# Mutating a minibinder against Devosia dihydroorotate dehydrogenase

The target was dihydroorotate dehydrogenase from Devosia.

Target sequence: MATPEFIYKVASREIYEASLAAGHFVGQPIDLKDGYIHFSSAPQLGETIRLYFAGLSDQVLFQVPTAPLGETLRWEASRGGDLFPHLFATLPMAAVSNMARLDVPADGVATLPDWVK

Starting binder sequence: GEEEEEERRRRRPAEAYKRILNYLVENAPEEERRQGRSGYGALSRRELYRDLRARLLKVLRRALSPEEYRVYEEVLER

Computed backbone of the complex, before any changes:
């Protein structure tokens, strides 16, 4: 099975900007608690946003290529038994290949940029 | 002088992480609740800061020299 070319994360704009200044994204509290950074593949992203980000404004959606992450990226069973990408390292912000600001409507159905594939 | 400027350069990334840590502390209970998790809502702010600081330093330890790690410990102490 081919590994998806890209993975995706939603974070507050405040954390995204601070991570740029720090040089690395270390995750949000759930990521730090679990010991790895949770990401989504493109087909998984809509449901992640609907479940966990509904009604949140001032977010950032960012894209990361999977190939440079190597063995630090693992695909592990999670919600619904599907495999989700988990990063067992901090993410250098230089690795981000695309980003967009995101405001998520109350019903959780966000319009995603056309580069989410 | 130059030595003071070098010290400031070494501390600048740690200051950015302090900003990150404070934001995570302010938002951890809400994020956790949204994801159906618990634990952080029962902690005082001081306890939550201490927990998240420890986890942040653990994640960063692999990337930092001992000298850098000590600076981060100092900057992130409340």
């Amino acid at each position: 099975m081919a590994t998806p070319e890209f993975i995706y994360k939603v974070a507050s704009r405040e954390i995204y900007e601070a991570s740029l200044a720090a040089g690395h994204f270390v995750g949000q509290p759930i990521d730090l608690k679990d010991g790895y950074i949770h990401f989504s593949s493109a087909p998984q992203l809509g449901e992640t946003i609907r479940l966990y980000f509904a009604g949140l404004s001032d977010q950032v959606l960012f894209q990361v290529p999977t190939a440079p992450l190597g063995e630090t990226l693992r695909w592990e069973a999670s919600r619904g038994g599907d495999l989700f990408p988990h990063l067992f390292a901090t993410l250098p912000m230089a690795a981000v290949s695309n980003m967009a600001r995101l405001d998520v409507p109350a019903d959780g159905v966000a319009t995603l940029p056309d580069w989410v594939k | 002088g130059e030595e003071e400027e070098e010290e400031r350069r070494r501390r600048r990334p740690a200051e950015a992480y302090k900003r990150i840590l404070n934001y995570l502390v302010e938002n951890a209970p809400e994020e956790e609740r949204r994801q159906g998790r618990s634990g952080y809502g029962a902690l005082s702010r001081r306890e939550l800061y201490r927990d998240l600081r420890a986890r942040l330093l653990k994640v960063l330890r692999r990337a930092l020299s001992p000298e850098e790690y000590r600076v981060y410990e100092e900057v992130l102490e409340r």

Every structure and binding outcome described here was predicted by computer, and none was measured.

## E31D/Q35H/R55K

For the binder in complex with the target, E31D/Q35H/R55K was predicted to enhance affinity. On the binder's first helix, the shorter D31 kept the hydrogen bond to the backbone of target I30, and H35 took over glutamine's place against target I30 and Y52. On the second helix, K55 still lay against target L32 and K33 but gave up a backbone hydrogen bond to the latter.

Elsewhere, binder Y23 gained a hydrogen bond to target Q28, and binder L24 reached target L32. The first helix may have settled more snugly, though no single mutation could be credited. This mutant became the parent sequence.

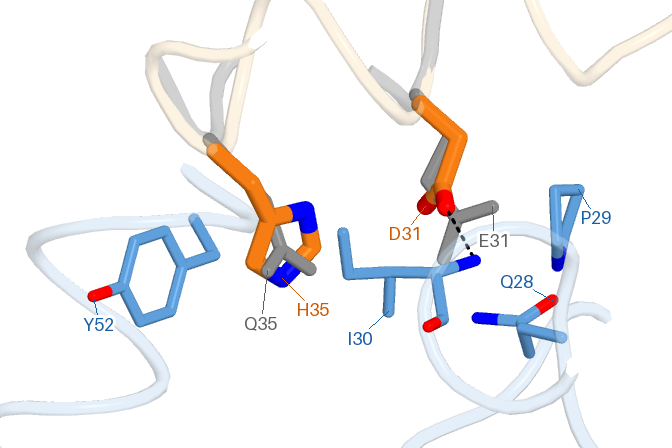
E31D and Q35H beside target Q28, P29, I30 and Y52, with old side chains in gray, new ones in orange and target residues in blue. Here and below, any dashes link polar atoms that lie close in one sampled model; only those that persist from model to model count as bonds in the text.

## A16S/N27H/A28T

Carrying A16S/N27H/A28T, the binder was predicted to bind far worse than the parent sequence. On the first helix, S16 kept target A22 but lost A21, H27 found no lasting partner, and T28 stayed on target P29. A polar serine may suit the target's alanines poorly, but these modest changes did not fully explain the drop.

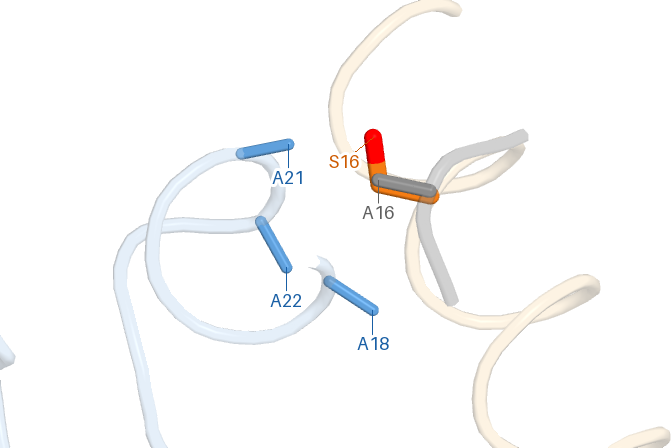
A16S beside target A18, A21 and A22.

## I20T/H35F/R37H

With I20T/H35F/R37H, computed binding deteriorated sharply relative to the parent sequence. The mutant could not be placed reliably, so only the old contacts offered clues. Binder I20 had covered target I15 and A18, H35 had met target I30 and Y52, and loop residue R37 had formed a salt bridge with target D34. A smaller, polar threonine plausibly left that nonpolar patch poorly covered.

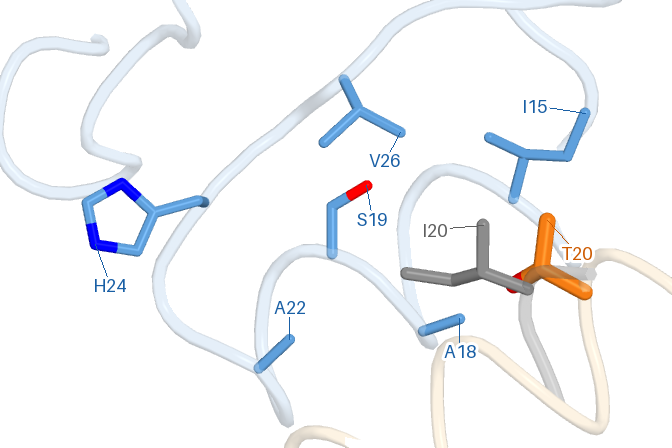
I20T with target I15, A18, A22 and V26 among its surroundings.

## R19L/D31K/L56P

Relative to the parent sequence, R19L/D31K/L56P greatly weakened the modelled association, leaving no dependable pose. Binder R19 had touched target A18, D31 had bonded to the backbone of target I30, and binder L56 had rested on target V26. Reversing the charge at 31 and putting proline into the second helix were both plausible causes.

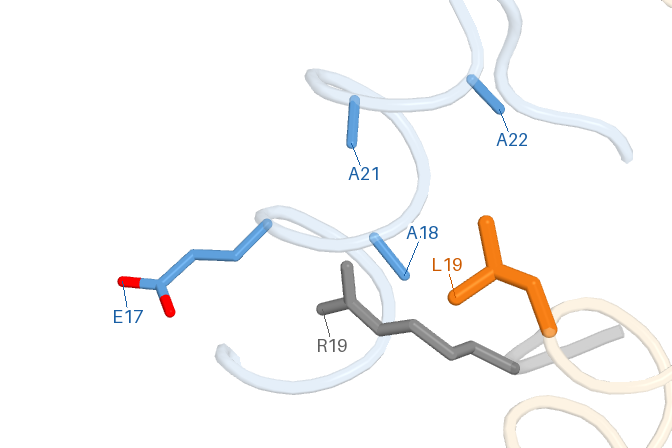
R19L, laid onto the earlier design's pose, near target E17, A18, A21 and A22.

## L24V/H35N/Y40K

L24V/H35N/Y40K probably impaired binding severely, judging by the prediction. No convincing complex emerged. In the parent sequence, L24 had nestled among target I15, Q28, P29 and L32, while the rings of H35 and loop residue Y40 had leaned on target Y52 and K33, respectively. Both rings were now gone, and the new lysine may have repelled target K33.

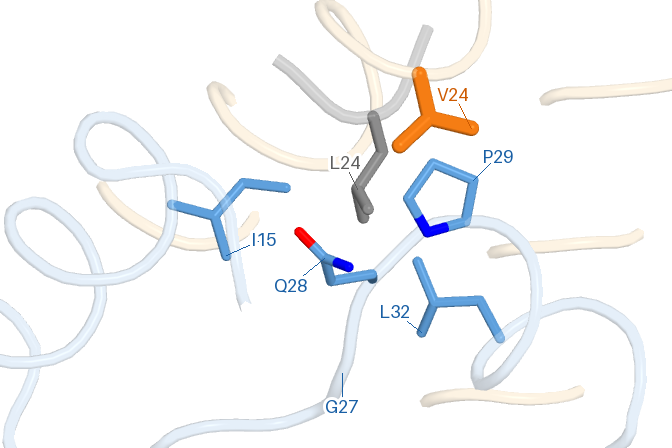
L24V among target I15, G27, Q28, P29 and L32.

## Y23L/A28G/R37Y

In the modelled complex, Y23L/A28G/R37Y was roughly neutral for affinity. Binder L23 still covered target E14 and I15, without tyrosine's hydrogen bonds to target S12 and Q28, and G28 only grazed target P29. Binder Y37 lost the salt bridge to target D34 but lay along target I30 and K33. Those polar bonds were apparently dispensable, or new packing offset them. The parent sequence was kept.

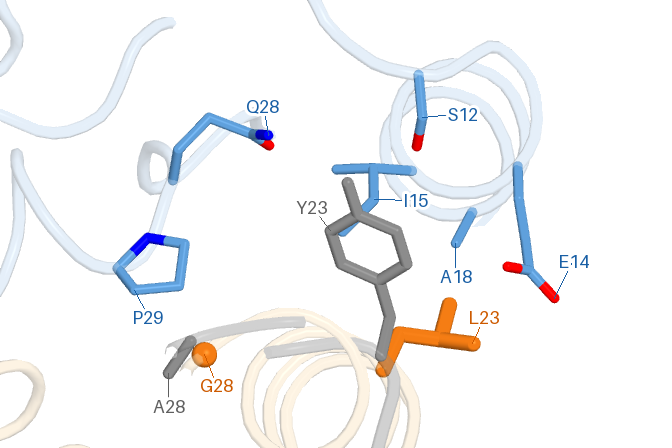
Y23L and A28G beside target S12, E14, I15, Q28 and P29.

## A28F/E32G/K55L

Carrying A28F/E32G/K55L, the binder was expected to bind much worse than the parent sequence, and its placement was uncertain. Phenylalanine may have been too large where A28 had met target P29. Glycine removed the side chain that had linked binder E32 to target K33 by a salt bridge, and it may have loosened the helix. The effect of leucine, where K55 had touched target L32 and K33, could not be separated.

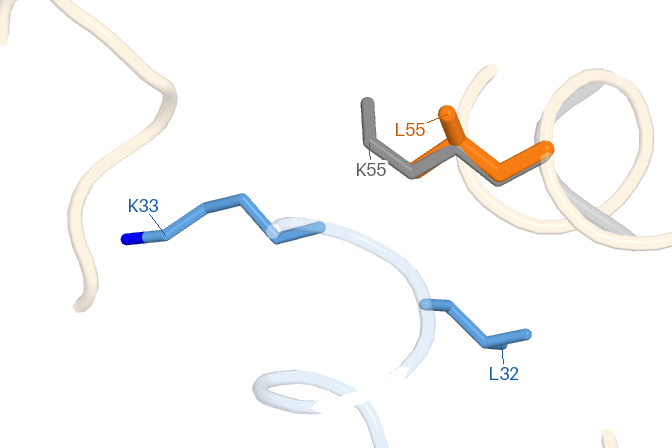
K55L beside target L32 and K33.

## D31A/R37L

With D31A/R37L, predicted binding fell far below that of the parent sequence. Binder A31 still touched target P29 but could not hydrogen-bond to the backbone of target I30. Binder L37 left target I30 and D34 for K33. Since the mutant containing R37Y had tolerated losing the salt bridge, the missing backbone bond or the lost I30 packing seemed the likelier cause.

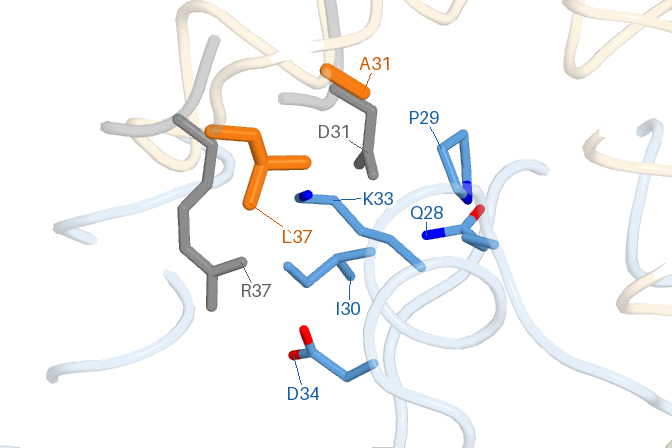
R37L and D31A beside target P29, I30, K33 and D34.

## I20W/A28N

Relative to the parent sequence, I20W/A28N strongly weakened the computed association. Binder W20 kept target I15 but left A18 for G27 and Q28, while N28 scarcely reached target P29. The binder shifted as a whole, perhaps to accommodate the bulky tryptophan, and the contacts it picked up elsewhere did not compensate.

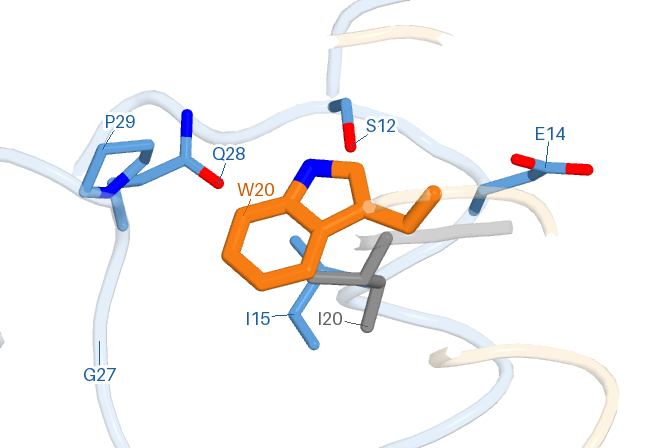
I20W, with the old binder laid onto the new pose, near target I15, G27, Q28 and P29.

## R34M/H35I

R34M/H35I probably did great harm to binding, according to a prediction that gave no reliable pose. At the end of the first helix, R34 had hydrogen-bonded to the backbone of target A54 and touched target L56. Methionine's side chain could not donate that bond, and branched isoleucine may have fitted poorly where H35 had met target I30 and Y52.

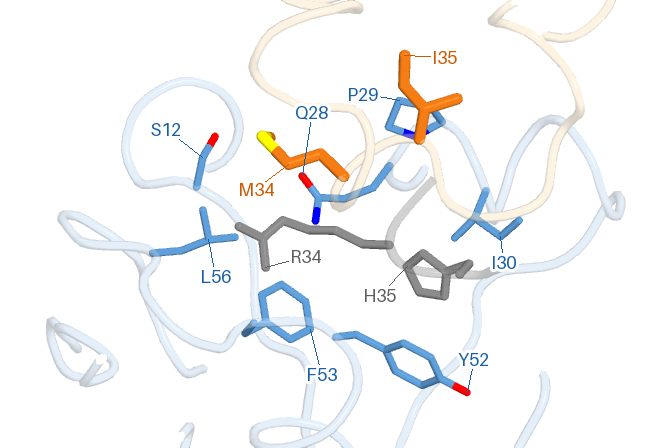
R34M and H35I, laid onto the earlier design's pose, near target I30, Y52, F53 and L56.

## L24N/H35R/Y40T

For the complex, L24N/H35R/Y40T brought a large reduction in predicted affinity. Again the binder had no trustworthy placement. The mutations removed leucine's packing around target P29, put a long, charged side chain by target I30 and Y52, and took the aromatic ring away from target K33. Any of these could have been responsible.

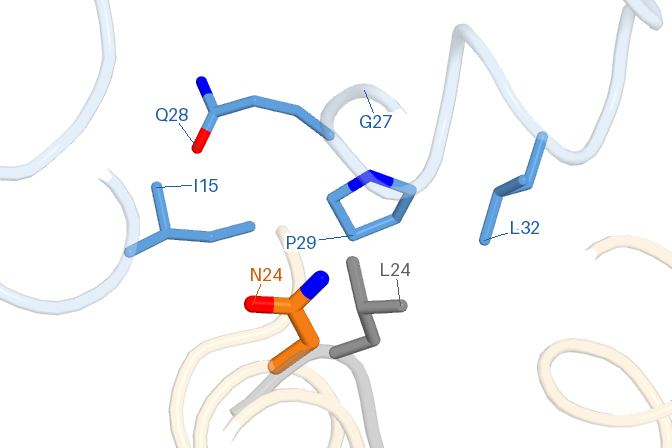
L24N, laid onto the earlier design's pose, among target I15, Q28, P29 and L32.

## Y23F/E32G/L56K

Carrying Y23F/E32G/L56K, the binder was modelled as binding far worse than the parent sequence, with no clear docking position. Losing the Y23 hydroxyl had been tolerated in the mutant containing Y23L. Suspicion therefore fell on the loss of binder E32's salt bridge to target K33, and on the charge introduced where binder L56 had met the nonpolar target V26.

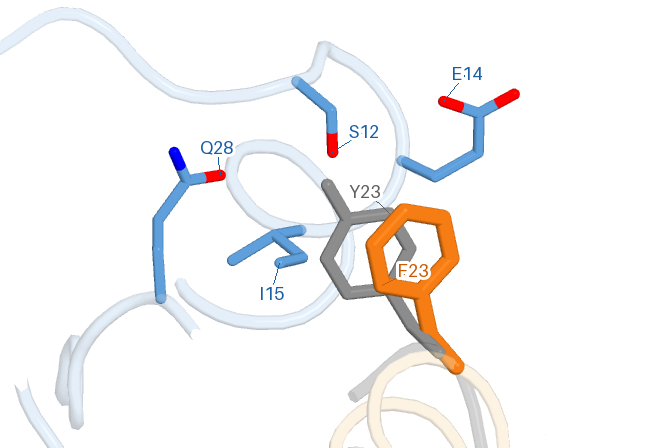
Y23F beside target S12, E14, I15 and Q28.

## D31E/H35Q

With D31E/H35Q, predicted binding deteriorated relative to the parent sequence. This mutant restored the starting residues at 31 and 35 while keeping K55, so the D31/H35 pair evidently contributed in its own right. Local contacts with target P29, I30 and Y52 changed little. Farther away, binder Y23 lost its bond to target Q28 and L24 lost target L32, but other contacts appeared, leaving the reason unclear.

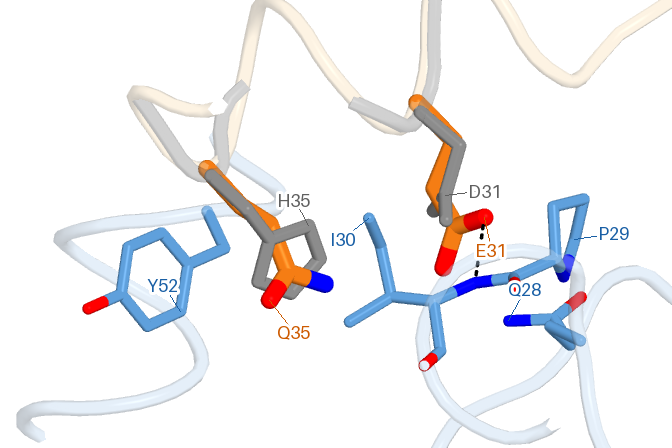
D31E and H35Q beside target Q28, P29, I30 and Y52.

## P13V/L24S

Relative to the parent sequence, P13V/L24S strengthened the predicted association. Binder P13 had made no lasting contact, whereas V13 reached target A22 and extended the first helix's nonpolar footprint. The small S24 kept only target P29 from leucine's former neighbours. Meanwhile, binder R19 formed a salt bridge with target E14, and binder L56 reached target L32.

Replacing proline, or making room at 24, may have let the helices seat better, but neither mutation was tested alone. This mutant became the parent sequence.

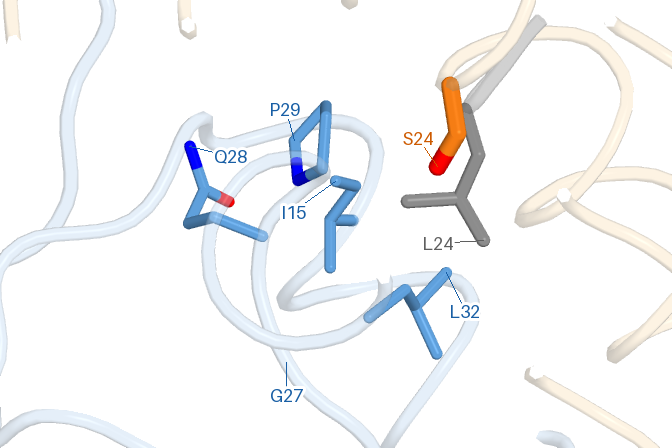
L24S among target I15, G27, Q28, P29 and L32.

## R37Y/L64V

R37Y/L64V probably made little difference to binding, as far as the prediction showed. Binder Y37 again kept target I30 and exchanged the salt bridge with target D34 for packing against target K33, apparently an even trade. Binder loop position 64 stayed clear of the target with either side chain. Neither mutation was carried forward.

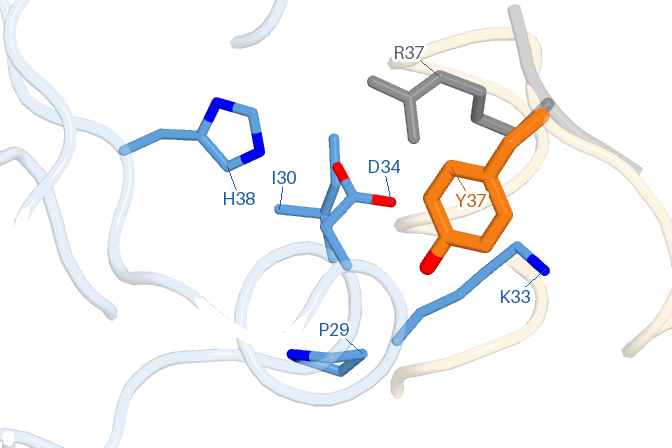
R37Y beside target I30, K33, D34 and H38.

## V13L/E32K

For the binder with its target, V13L/E32K was predicted to reduce affinity greatly, and no credible pose remained. Binder E32 had paired with target K33, so lysine probably turned attraction into repulsion. The larger leucine may also have crowded target A22, where V13 had rested.

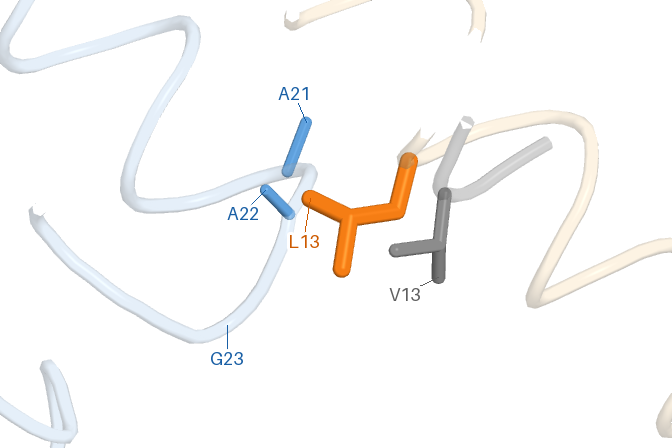
V13L, laid onto the earlier design's pose, near target A21, A22 and G23.

## P13V/L24S/E31D/Q35H/R55K, taken together

The best design combined E31D/Q35H/R55K with P13V/L24S. It was predicted to bind far better than the starting binder, and its interface was modelled with confidence.

Final binder sequence: GEEEEEERRRRRVAEAYKRILNYSVENAPEDERRHGRSGYGALSRRELYRDLRAKLLKVLRRALSPEEYRVYEEVLER

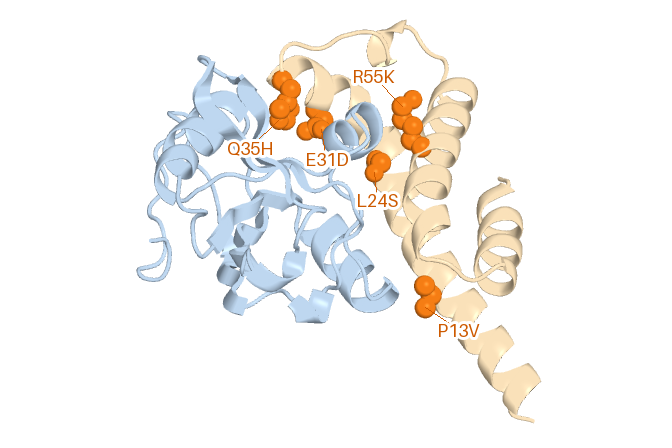
The whole final complex, with the target in pale blue, the binder in pale orange and side chains that differ from the start as orange spheres.

So what did this target want? The predictions favored a helix presenting compact nonpolar side chains: V13 and A16 by target A22, I20 on target A18, and a small residue at 28 against target P29. Serine served at 24 alongside V13. Farther along, they favored D31 and R34 bonding to the target backbone, H35 against target I30 and Y52, and an acidic residue at 32 facing target K33. Binder Y40 and K55 also flanked that lysine, while binder L56 covered target V26 and L32. There was some freedom at 37, which took arginine or tyrosine, and at 23, where leucine was tolerated in one combination.

The predictions disfavored mutants that removed the acid at 32, replaced H35, lost the backbone bonds from 31 or 34, enlarged 20 or 28, or put proline or lysine at 56. Because mutations always came in groups, these remained inferences, best supported at 32 and 35, where the losses recurred most consistently across different combinations.